User: What surface does this 64-residue minibinder cover? Its target is an NADH:ubiquinone oxidoreductase 30kDa subunit domain-containing protein from Eubacteriales.

Target: MEKMNDYLFKIEKVELLSVIMEKKNALWRLVQICCAMVNDQYEITYSFANGYEFENFRLIVDKDEEVPSISRVYNAAIFYENEMHELFGLNVSEIKTNLKDRLYRIDAQTPFKKEANE

Starting binder: MKIFEYYDDDGWRHIAFEDDDGNIIYIDAKIFKDKNGNLILERRIYELIDGKLILIMTVISKIR

Computed backbone of the complex, before any changes:
């Protein structure tokens, strides 16, 4: 994990779930997840808040790289993860392992997108 | 849990949902092309805090 500024840390994909668990255990709330195309890669930012404290964790992945879902820890992530798939074509590992049917019911249907030519 | 979702006449998508901790999140978002032809997502995230919607974050993301 590399500190980029007072509010932003760069992480590697292998660090993602441990960072997310630390935030959940410290009672931080997930503010949003956003994706952006930067230099032909996806830049994924996970934003958290606790009171007036704000922290962002940024992951950079290649276009075809798979990113693990965090929705098991933060149920609201389902909305953002579906949006990243629909709009950016990002491959998010949908992990419906060991979760009950009482999970957050966001019935967003994500159509599969063809790879877009610029 | 999604509370509501709709698109307005200006193309903004408006979404409200409740997270597992009971926080109420409101998002508006729009997709548009910038002057260079890039497809852009603009998103504003609000939280309901003490009965008021507080702007927490604005995001501008290049889709492609």
């Amino acid at each position: 994990m590399e500190k980029m500024n007072d509010y932003l840390f760069k992480i590697e994909k292998v660090e993602l779930l441990s960072v997310i668990m630390e935030k959940k255990n410290a009672l931080w709330r997930l503010v949003q997840i956003c994706c952006a195309m930067v230099n032909d890669q996806y830049e994924i930012t996970y934003s958290f808040a606790n009171g007036y404290e704000f922290e962002n964790f940024r992951l950079i992945v290649d276009k075809d790289e798979e990113v693990p879902s965090i929705s098991r820890v933060y149920n609201a992530a389902i909305f953002y993860e579906n949006e990243m798939h629909e709009l950016f074509g990002l491959n998010v590992s949908e992990i419906k392992t060991n979760l009950k049917d009482r999970l957050y019911r966001i019935d967003a249907q994500t159509p599969f997108k063809k790879e877009a030519n610029e | 849990m999604k509370i509501f979702e709709y698109y307005d006449d200006d193309g903004w998508r408006h979404i409200a949902f409740e997270d597992d901790d009971g926080n109420i999140i409101y998002i508006d978002a729009k997709i548009f092309k910038d002057k260079n032809g890039n497809l852009i997502l603009e998103r504003r995230i609000y939280e309901l805090i003490d009965g008021k919607l507080i702007l927490i974050m604005t995001v501008i993301s290049k889709i492609r």

Reply: The binder's strands lie across the target's sheet, around Q32 to M37, and the neighbouring helical surface bearing F79, Y80, E83, L87 and F88. All structures and binding effects here are computed, not measured. Each variant is compared with the parent, the best design so far.

User: Binder S61, in strand 5, hydrogen-bonds to the target's C35 backbone and touches A36. True or false: S61→V would boost affinity.

Reply: False; predicted affinity goes down. Valine rests against target C34 and A36 but has no hydroxyl, so the missing hydrogen bond is the likely cost.

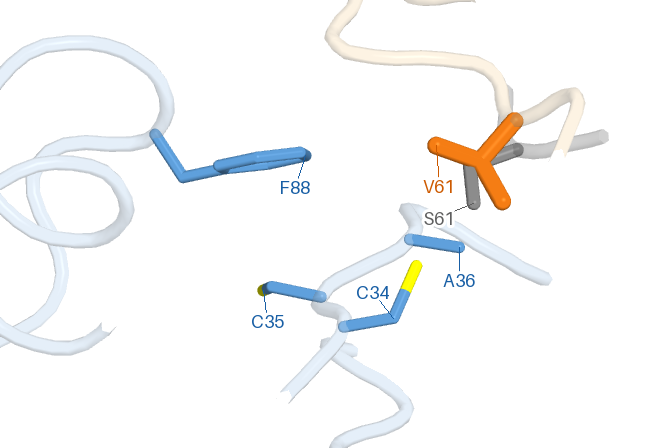
S61→V beside target C34, C35, A36 and F88, with the old side chain gray, the new one orange and target residues blue. In every panel, a dashed line is a polar contact in that particular model; the text counts only contacts that most of the models share.

User: Binder R13, in strand 2, grazes target E83, while I63, in strand 5, contacts L87 and F88. Does R13→K with I63→L lose or gain affinity?

Reply: It loses predicted affinity. The binder shifts, K13 bonds to the target's L103 backbone, and L63 keeps the same partners. The contacts give no clear explanation.

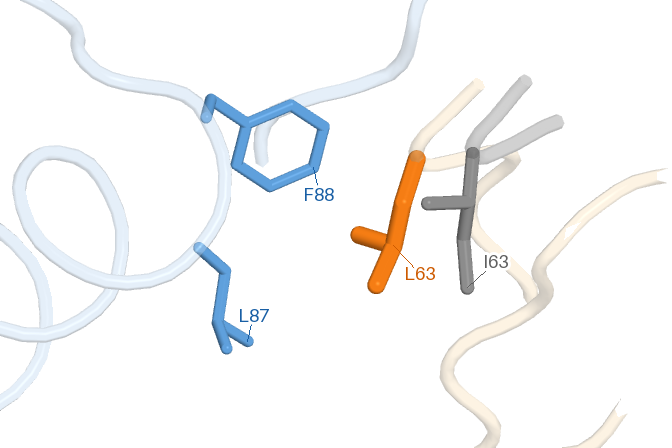
I63→L beside target L87 and F88.

User: Binder E5, in strand 1, has no steady target contact. Should E5→Q be avoided?

Reply: No, it boosts predicted binding, and this variant becomes the parent. In a shifted pose, Q5 meets target L103, binder I3 reaches F79 and L103, and binder M1 reaches A76. Removing the charge may let this edge settle against nonpolar surface.

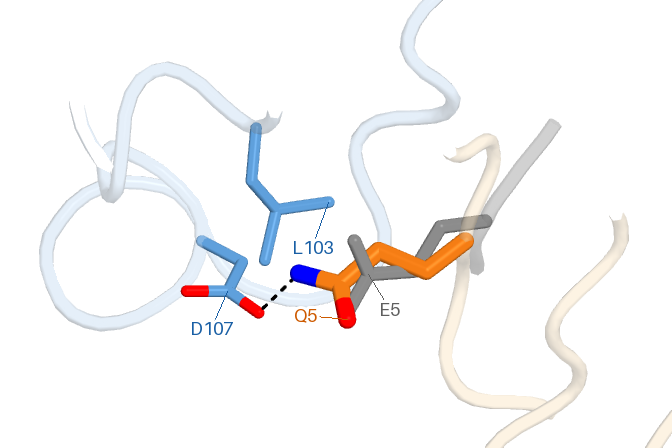
E5→Q near target L103 and D107, with the old binder laid onto the new pose.

User: Binder I15, in strand 2, rests on target F79. Does I15→N improve binding, or is it a liability?

Reply: It's a predicted liability. Asparagine still touches F79, but the binder moves and its I3 loses target F79 and L103. A polar amide probably suits the aromatic ring less well.

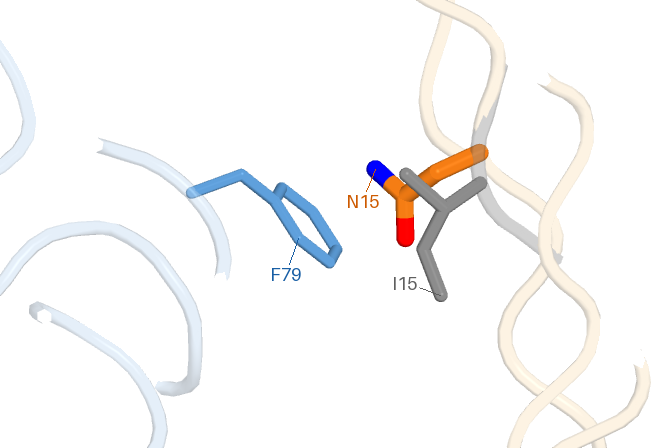
I15→N beside target F79.

User: Binder R43, in strand 4, hydrogen-bonds to target Q32 and the I33 backbone, touches Y80 and forms a salt bridge with E83. Binder S61 bonds to the C35 backbone. Would you expect R43→H with S61→I to destabilise the complex?

Reply: Yes, the predicted loss is large. No reliable pose emerges, so the new contacts are unknown. Plausibly, histidine is too short and too weakly charged to replace arginine, while isoleucine cannot supply serine's bond.

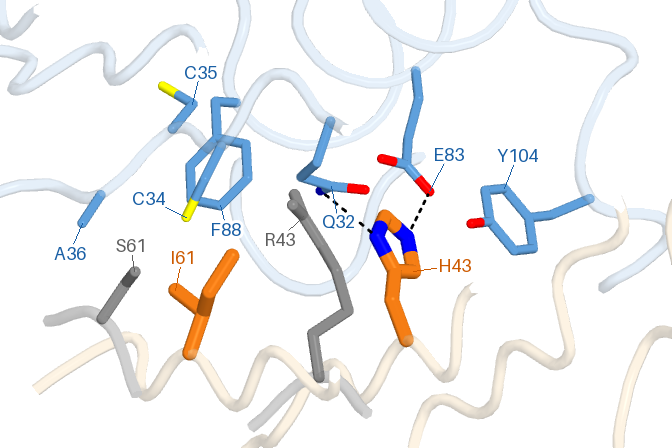
R43→H and S61→I with target Q32, C35 and E83.

User: Binder Y7, in strand 1, lacks a steady contact, and I31, in strand 3, touches target L87. Identify the impact of Y7→S with I31→Y on binding strength.

Reply: Predicted strength decreases sharply. Y31 still meets L87, but the pose shifts, separating binder L41 from L87 and binder I3 from L103. The larger ring may crowd this patch, or losing Y7 may unsettle the binder's sheet.

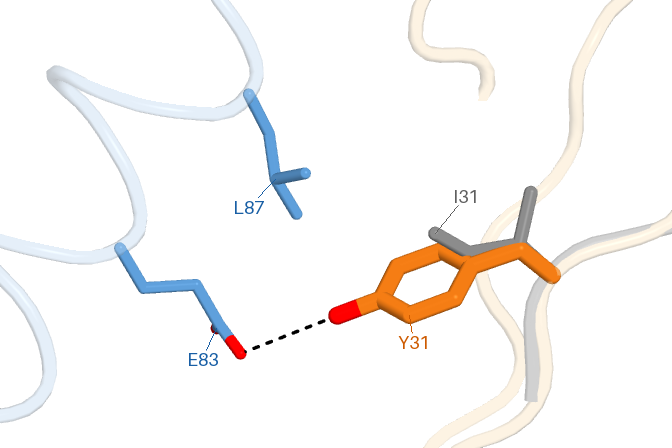
I31→Y near target E83 and L87, with the old binder laid onto the new pose.

User: Binder I3, in a loop, touches target F79 and L103, and F17, in strand 2, touches F79 and Y80. True or false: I3→H with F17→Y would raise affinity.

Reply: False; computed affinity falls. Y17 hydrogen-bonds to target Y80 and contacts A76 and F79, while H3 keeps only F79. The added bond may not repay the cost of burying more polar groups.

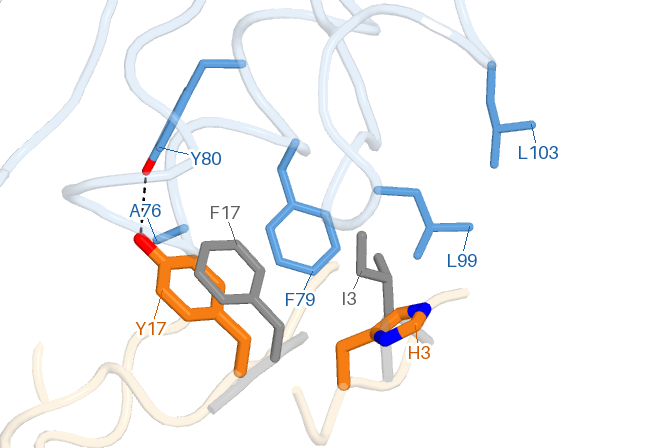
I3→H and F17→Y among target A76, F79, Y80 and L103.

User: Binder loop residue D20 touches target N75 and bonds to its backbone. Does D20→E lose or gain affinity?

Reply: Neither, by prediction, so D20 stays. Glutamate adds a salt bridge with target K24, contact with Y74 and a bond to the A76 backbone. Restraining and desolvating the longer side chain may offset these gains.

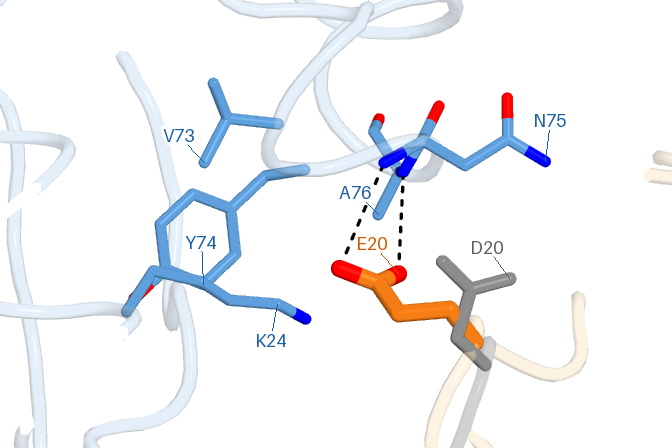
D20→E near target K24, Y74, N75 and A76.

User: Binder K62, in strand 5, pairs backbone to backbone with target M37, while Y7 has no steady partner. Should Y7→H with K62→I be avoided?

Reply: Yes, predicted binding drops. The backbone bond survives, binder I3 loses target L103, and binder D21 gains a salt bridge with K24. The cause is unclear, though Y7 might support the binder's fold.

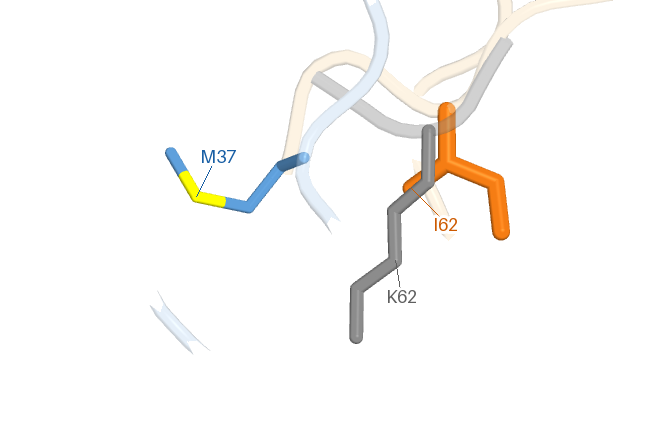
K62→I beside target M37.

User: Binder I45, in strand 4, lies against target Q32, and V59, in strand 5, against C34. Does I45→N with V59→T improve binding, or is it a liability?

Reply: It improves modelled binding, and both changes enter the parent. N45 hydrogen-bonds to target Y80, T59 retains C34, and binder L41 gains F88. Small polar side chains seem to suit the area around target Q32 and Y80, although neither change can be credited alone.

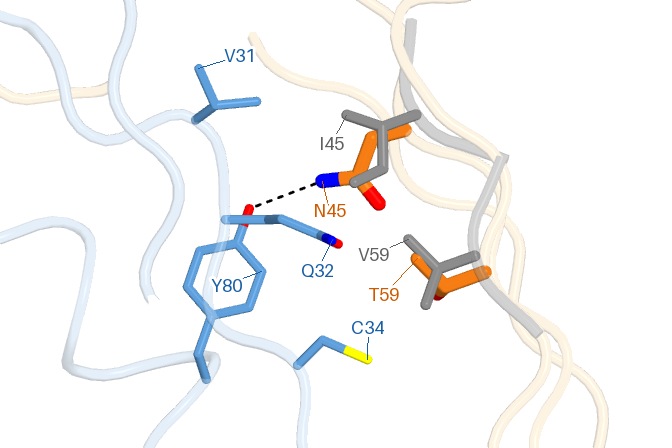
I45→N and V59→T with target V31, Q32, C34 and Y80.

User: Binder L53, in strand 5, makes no lasting target contact. Would you expect L53→E to destabilise the complex?

Reply: No, predicted stability stays about the same, and the parent keeps L53. Glutamate finds no steady partner either, which probably explains the tolerance.

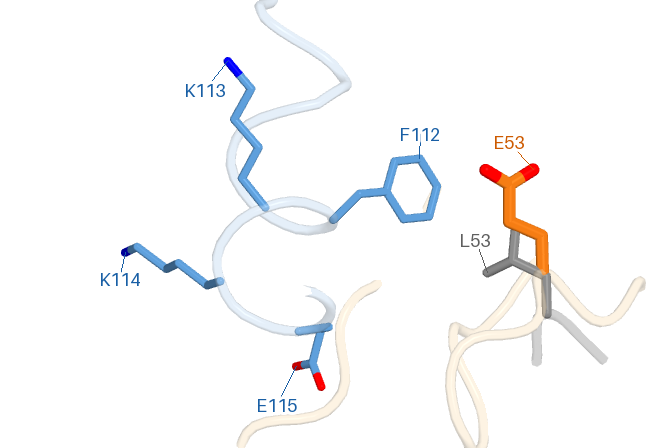
L53→E with target F112, K113, K114 and E115.

User: In binder strand 4, I40 has no steady contact, while R43 engages target Q32, I33, Y80 and E83. What is the impact of I40→M with R43→K?

Reply: Predicted binding strength increases, making this the parent. K43 gives up Y80 but keeps the bonds to Q32, I33 and E83. Binder N45 gains hydrogen bonds to target Q32 and the V31 backbone, perhaps because the slimmer lysine leaves it room. M40 has no steady contact but could contribute indirectly.

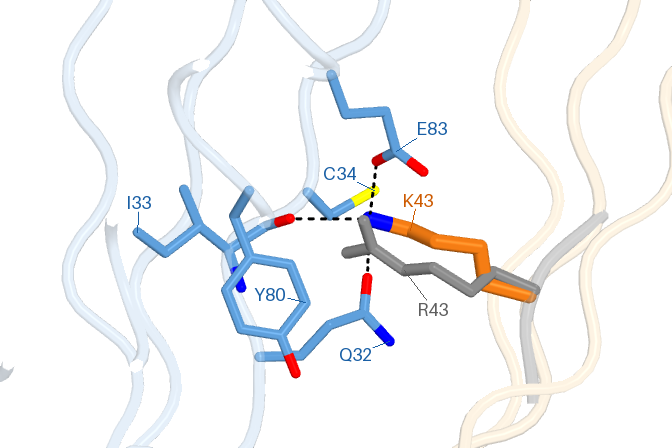
R43→K among target Q32, I33, Y80 and E83, with the old binder laid onto the new pose.

User: Binder L41, in strand 4, nestles against target E83, L87 and F88, and K43 bonds to Q32, I33 and E83. True or false: L41→K with K43→R would boost affinity.

Reply: False; predicted affinity falls steeply. K41 forms a salt bridge with E83 but abandons L87 and F88. R43 regains target Y80, while binder N45 loses its bonds to V31 and Q32. Both the lost hydrophobic packing and the thinner polar network probably matter.

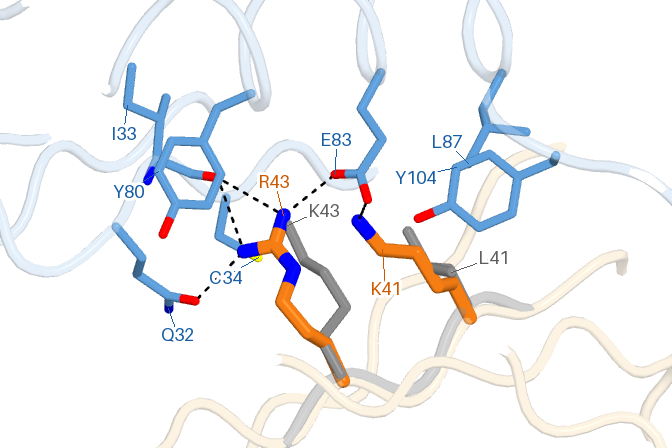
L41→K and K43→R near target Q32, Y80, E83 and L87, with the old binder laid onto the new pose.

User: Binder I56, in strand 5, touches target V31. Does I56→E gain or lose affinity against the parent?

Reply: Neither gain nor loss is predicted, so I56 stays. Glutamate keeps V31 and forms a salt bridge with target R29, and binder K2 pairs with E118. Competition from water may leave such bridges worth little.

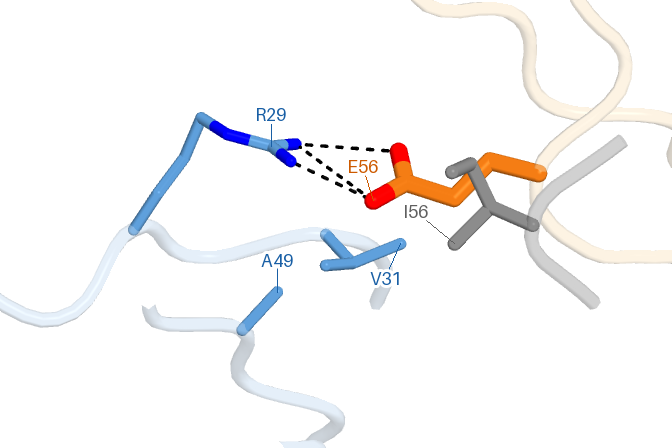
I56→E beside target R29, V31 and A49.

User: Binder I27, in strand 3, contacts target F79 and Y80, and L41 contacts E83, L87 and F88. Should I27→V with L41→V be avoided?

Reply: Yes, computed binding drops. V27 reaches only F79, and V41 only L87. Valine is still hydrophobic, but probably too short at one or both sites.

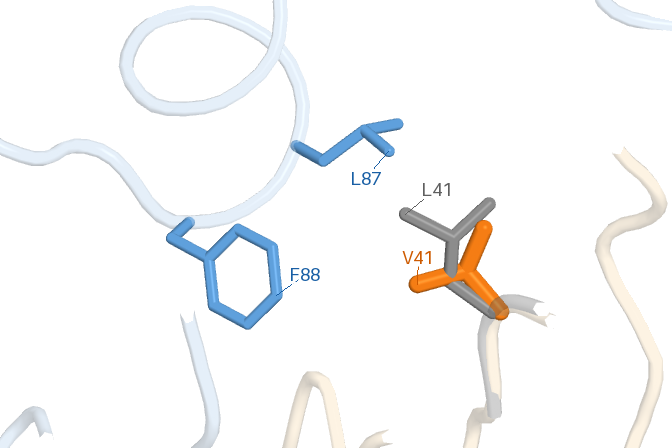
L41→V near target L87 and F88, with the old binder laid onto the new pose.

User: Binder K43 bonds to target Q32, I33 and E83, and I56 rests on V31. Is K43→Q with I56→P an improvement or a liability?

Reply: It's a large predicted liability. Q43 keeps the I33 backbone bond but loses the E83 salt bridge and Q32 hydrogen bond, and P56 hardly reaches V31. The missing charge probably hurts, and proline may also distort the strand.

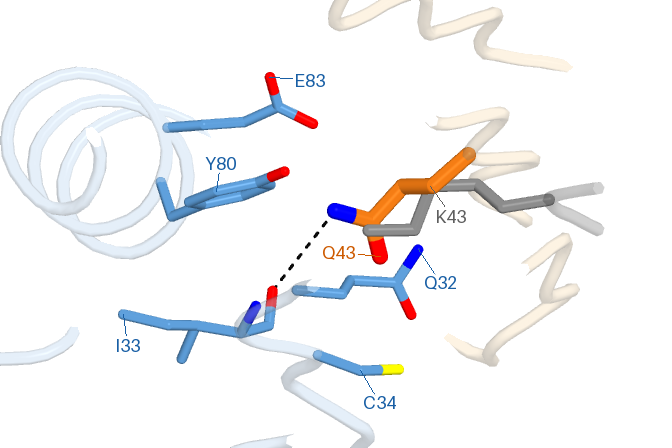
K43→Q among target Q32, I33, Y80 and E83.

User: Binder T59 now hydrogen-bonds to target Q32 and touches C34. Would you expect T59→Q to destabilise the complex?

Reply: Yes, the modelled complex is greatly destabilised. Glutamine keeps both contacts, but binder N45 loses its bond to the target's V31 backbone. A longer side chain may crowd this network, though the contacts hardly explain so large a loss.

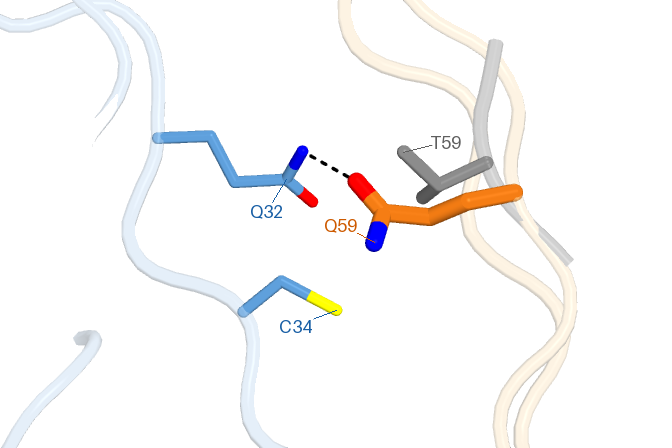
T59→Q beside target Q32 and C34.

User: Binder I3 touches target F79, and L41 touches E83, L87 and F88. Identify the impact of I3→K with L41→A.

Reply: Predicted binding strength decreases greatly. The pose shifts, K3 only brushes target L103, and A41 has no steady contact. Stripping hydrophobic packing from two sites is the likely cause.

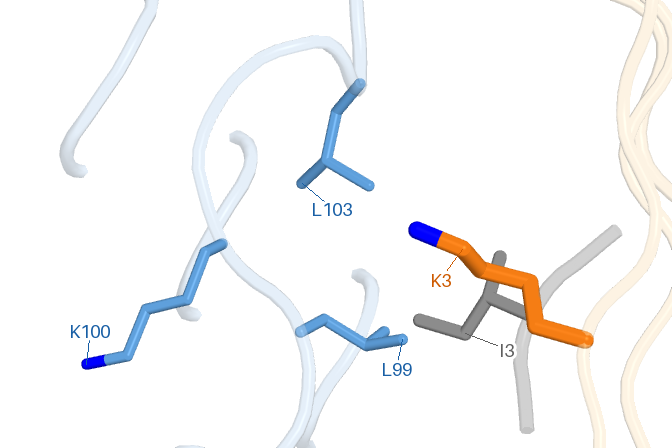
I3→K near target L99, K100 and L103, with the old binder laid onto the new pose.

User: Binder D19, in strand 2, skims target N75 and A76, and M57, in strand 5, lies on V31, S47 and F54. True or false: D19→T with M57→S would raise affinity.

Reply: False; predicted affinity goes down. T19 remains peripheral, while S57 trades methionine's packing for a hydrogen bond to target Q32. Binder K43 loses Q32 and N45 loses its V31 bond, so serine may disturb its neighbours as well as leave a gap.

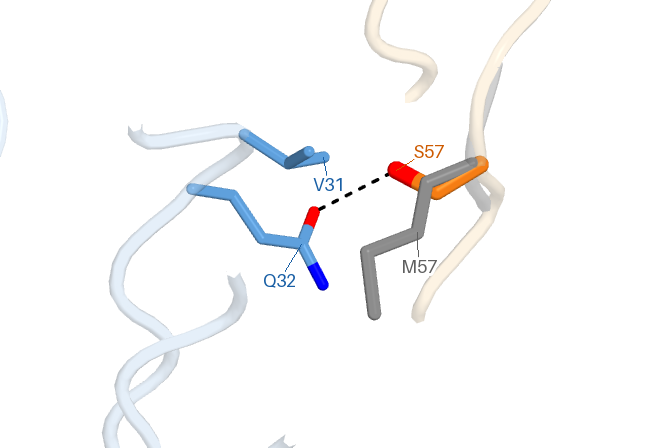
M57→S near target V31 and Q32, with the old binder laid onto the new pose.

User: Which design is best overall, and what does this target want from a binder?

Reply: The best carries E5→Q, I40→M, R43→K, I45→N and V59→T. It is predicted to bind far better than the start, with a confidently modelled interface.

Final binder: MKIFQYYDDDGWRHIAFEDDDGNIIYIDAKIFKDKNGNLMLEKRNYELIDGKLILIMTTISKIR

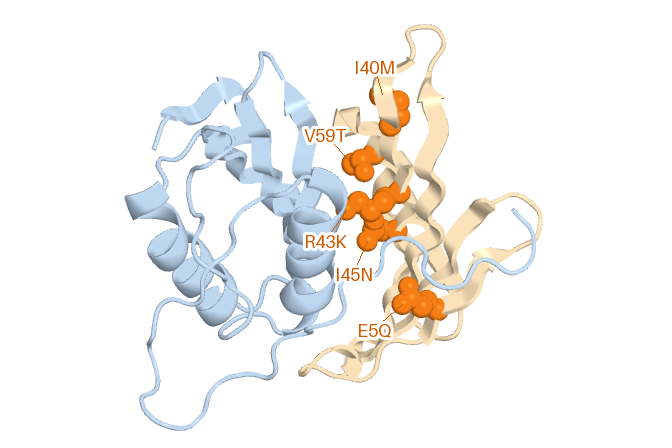
The final complex, with the target pale blue, the binder pale orange and side chains that differ from the start as orange spheres.

The predictions favor a polar centre flanked by hydrophobic packing. At the centre, binder K43 offers a positive charge to target E83, and joins the compact N45 and T59 in hydrogen-bonding to Q32. Binder S61 supplies a small hydroxyl for the target's C35 backbone.

Around that centre, they favor nonpolar side chains long enough to reach: binder I3, I15, F17 and I27 over target F79; binder I31, L41 and I63 over the L87 and F88 patch; and binder M57 against target V31 and F54. Neutral glutamine is preferred to glutamate at binder position 5. Many of these preferences are inferred from paired changes, so their individual weights are uncertain.

The predictions argue against shrinking the hydrophobic side chains or making them polar, removing the charge at binder position 43 or the hydroxyl at 61, and lengthening 59 to glutamine. Extra salt bridges from binder positions 20 and 56 bring no expected gain.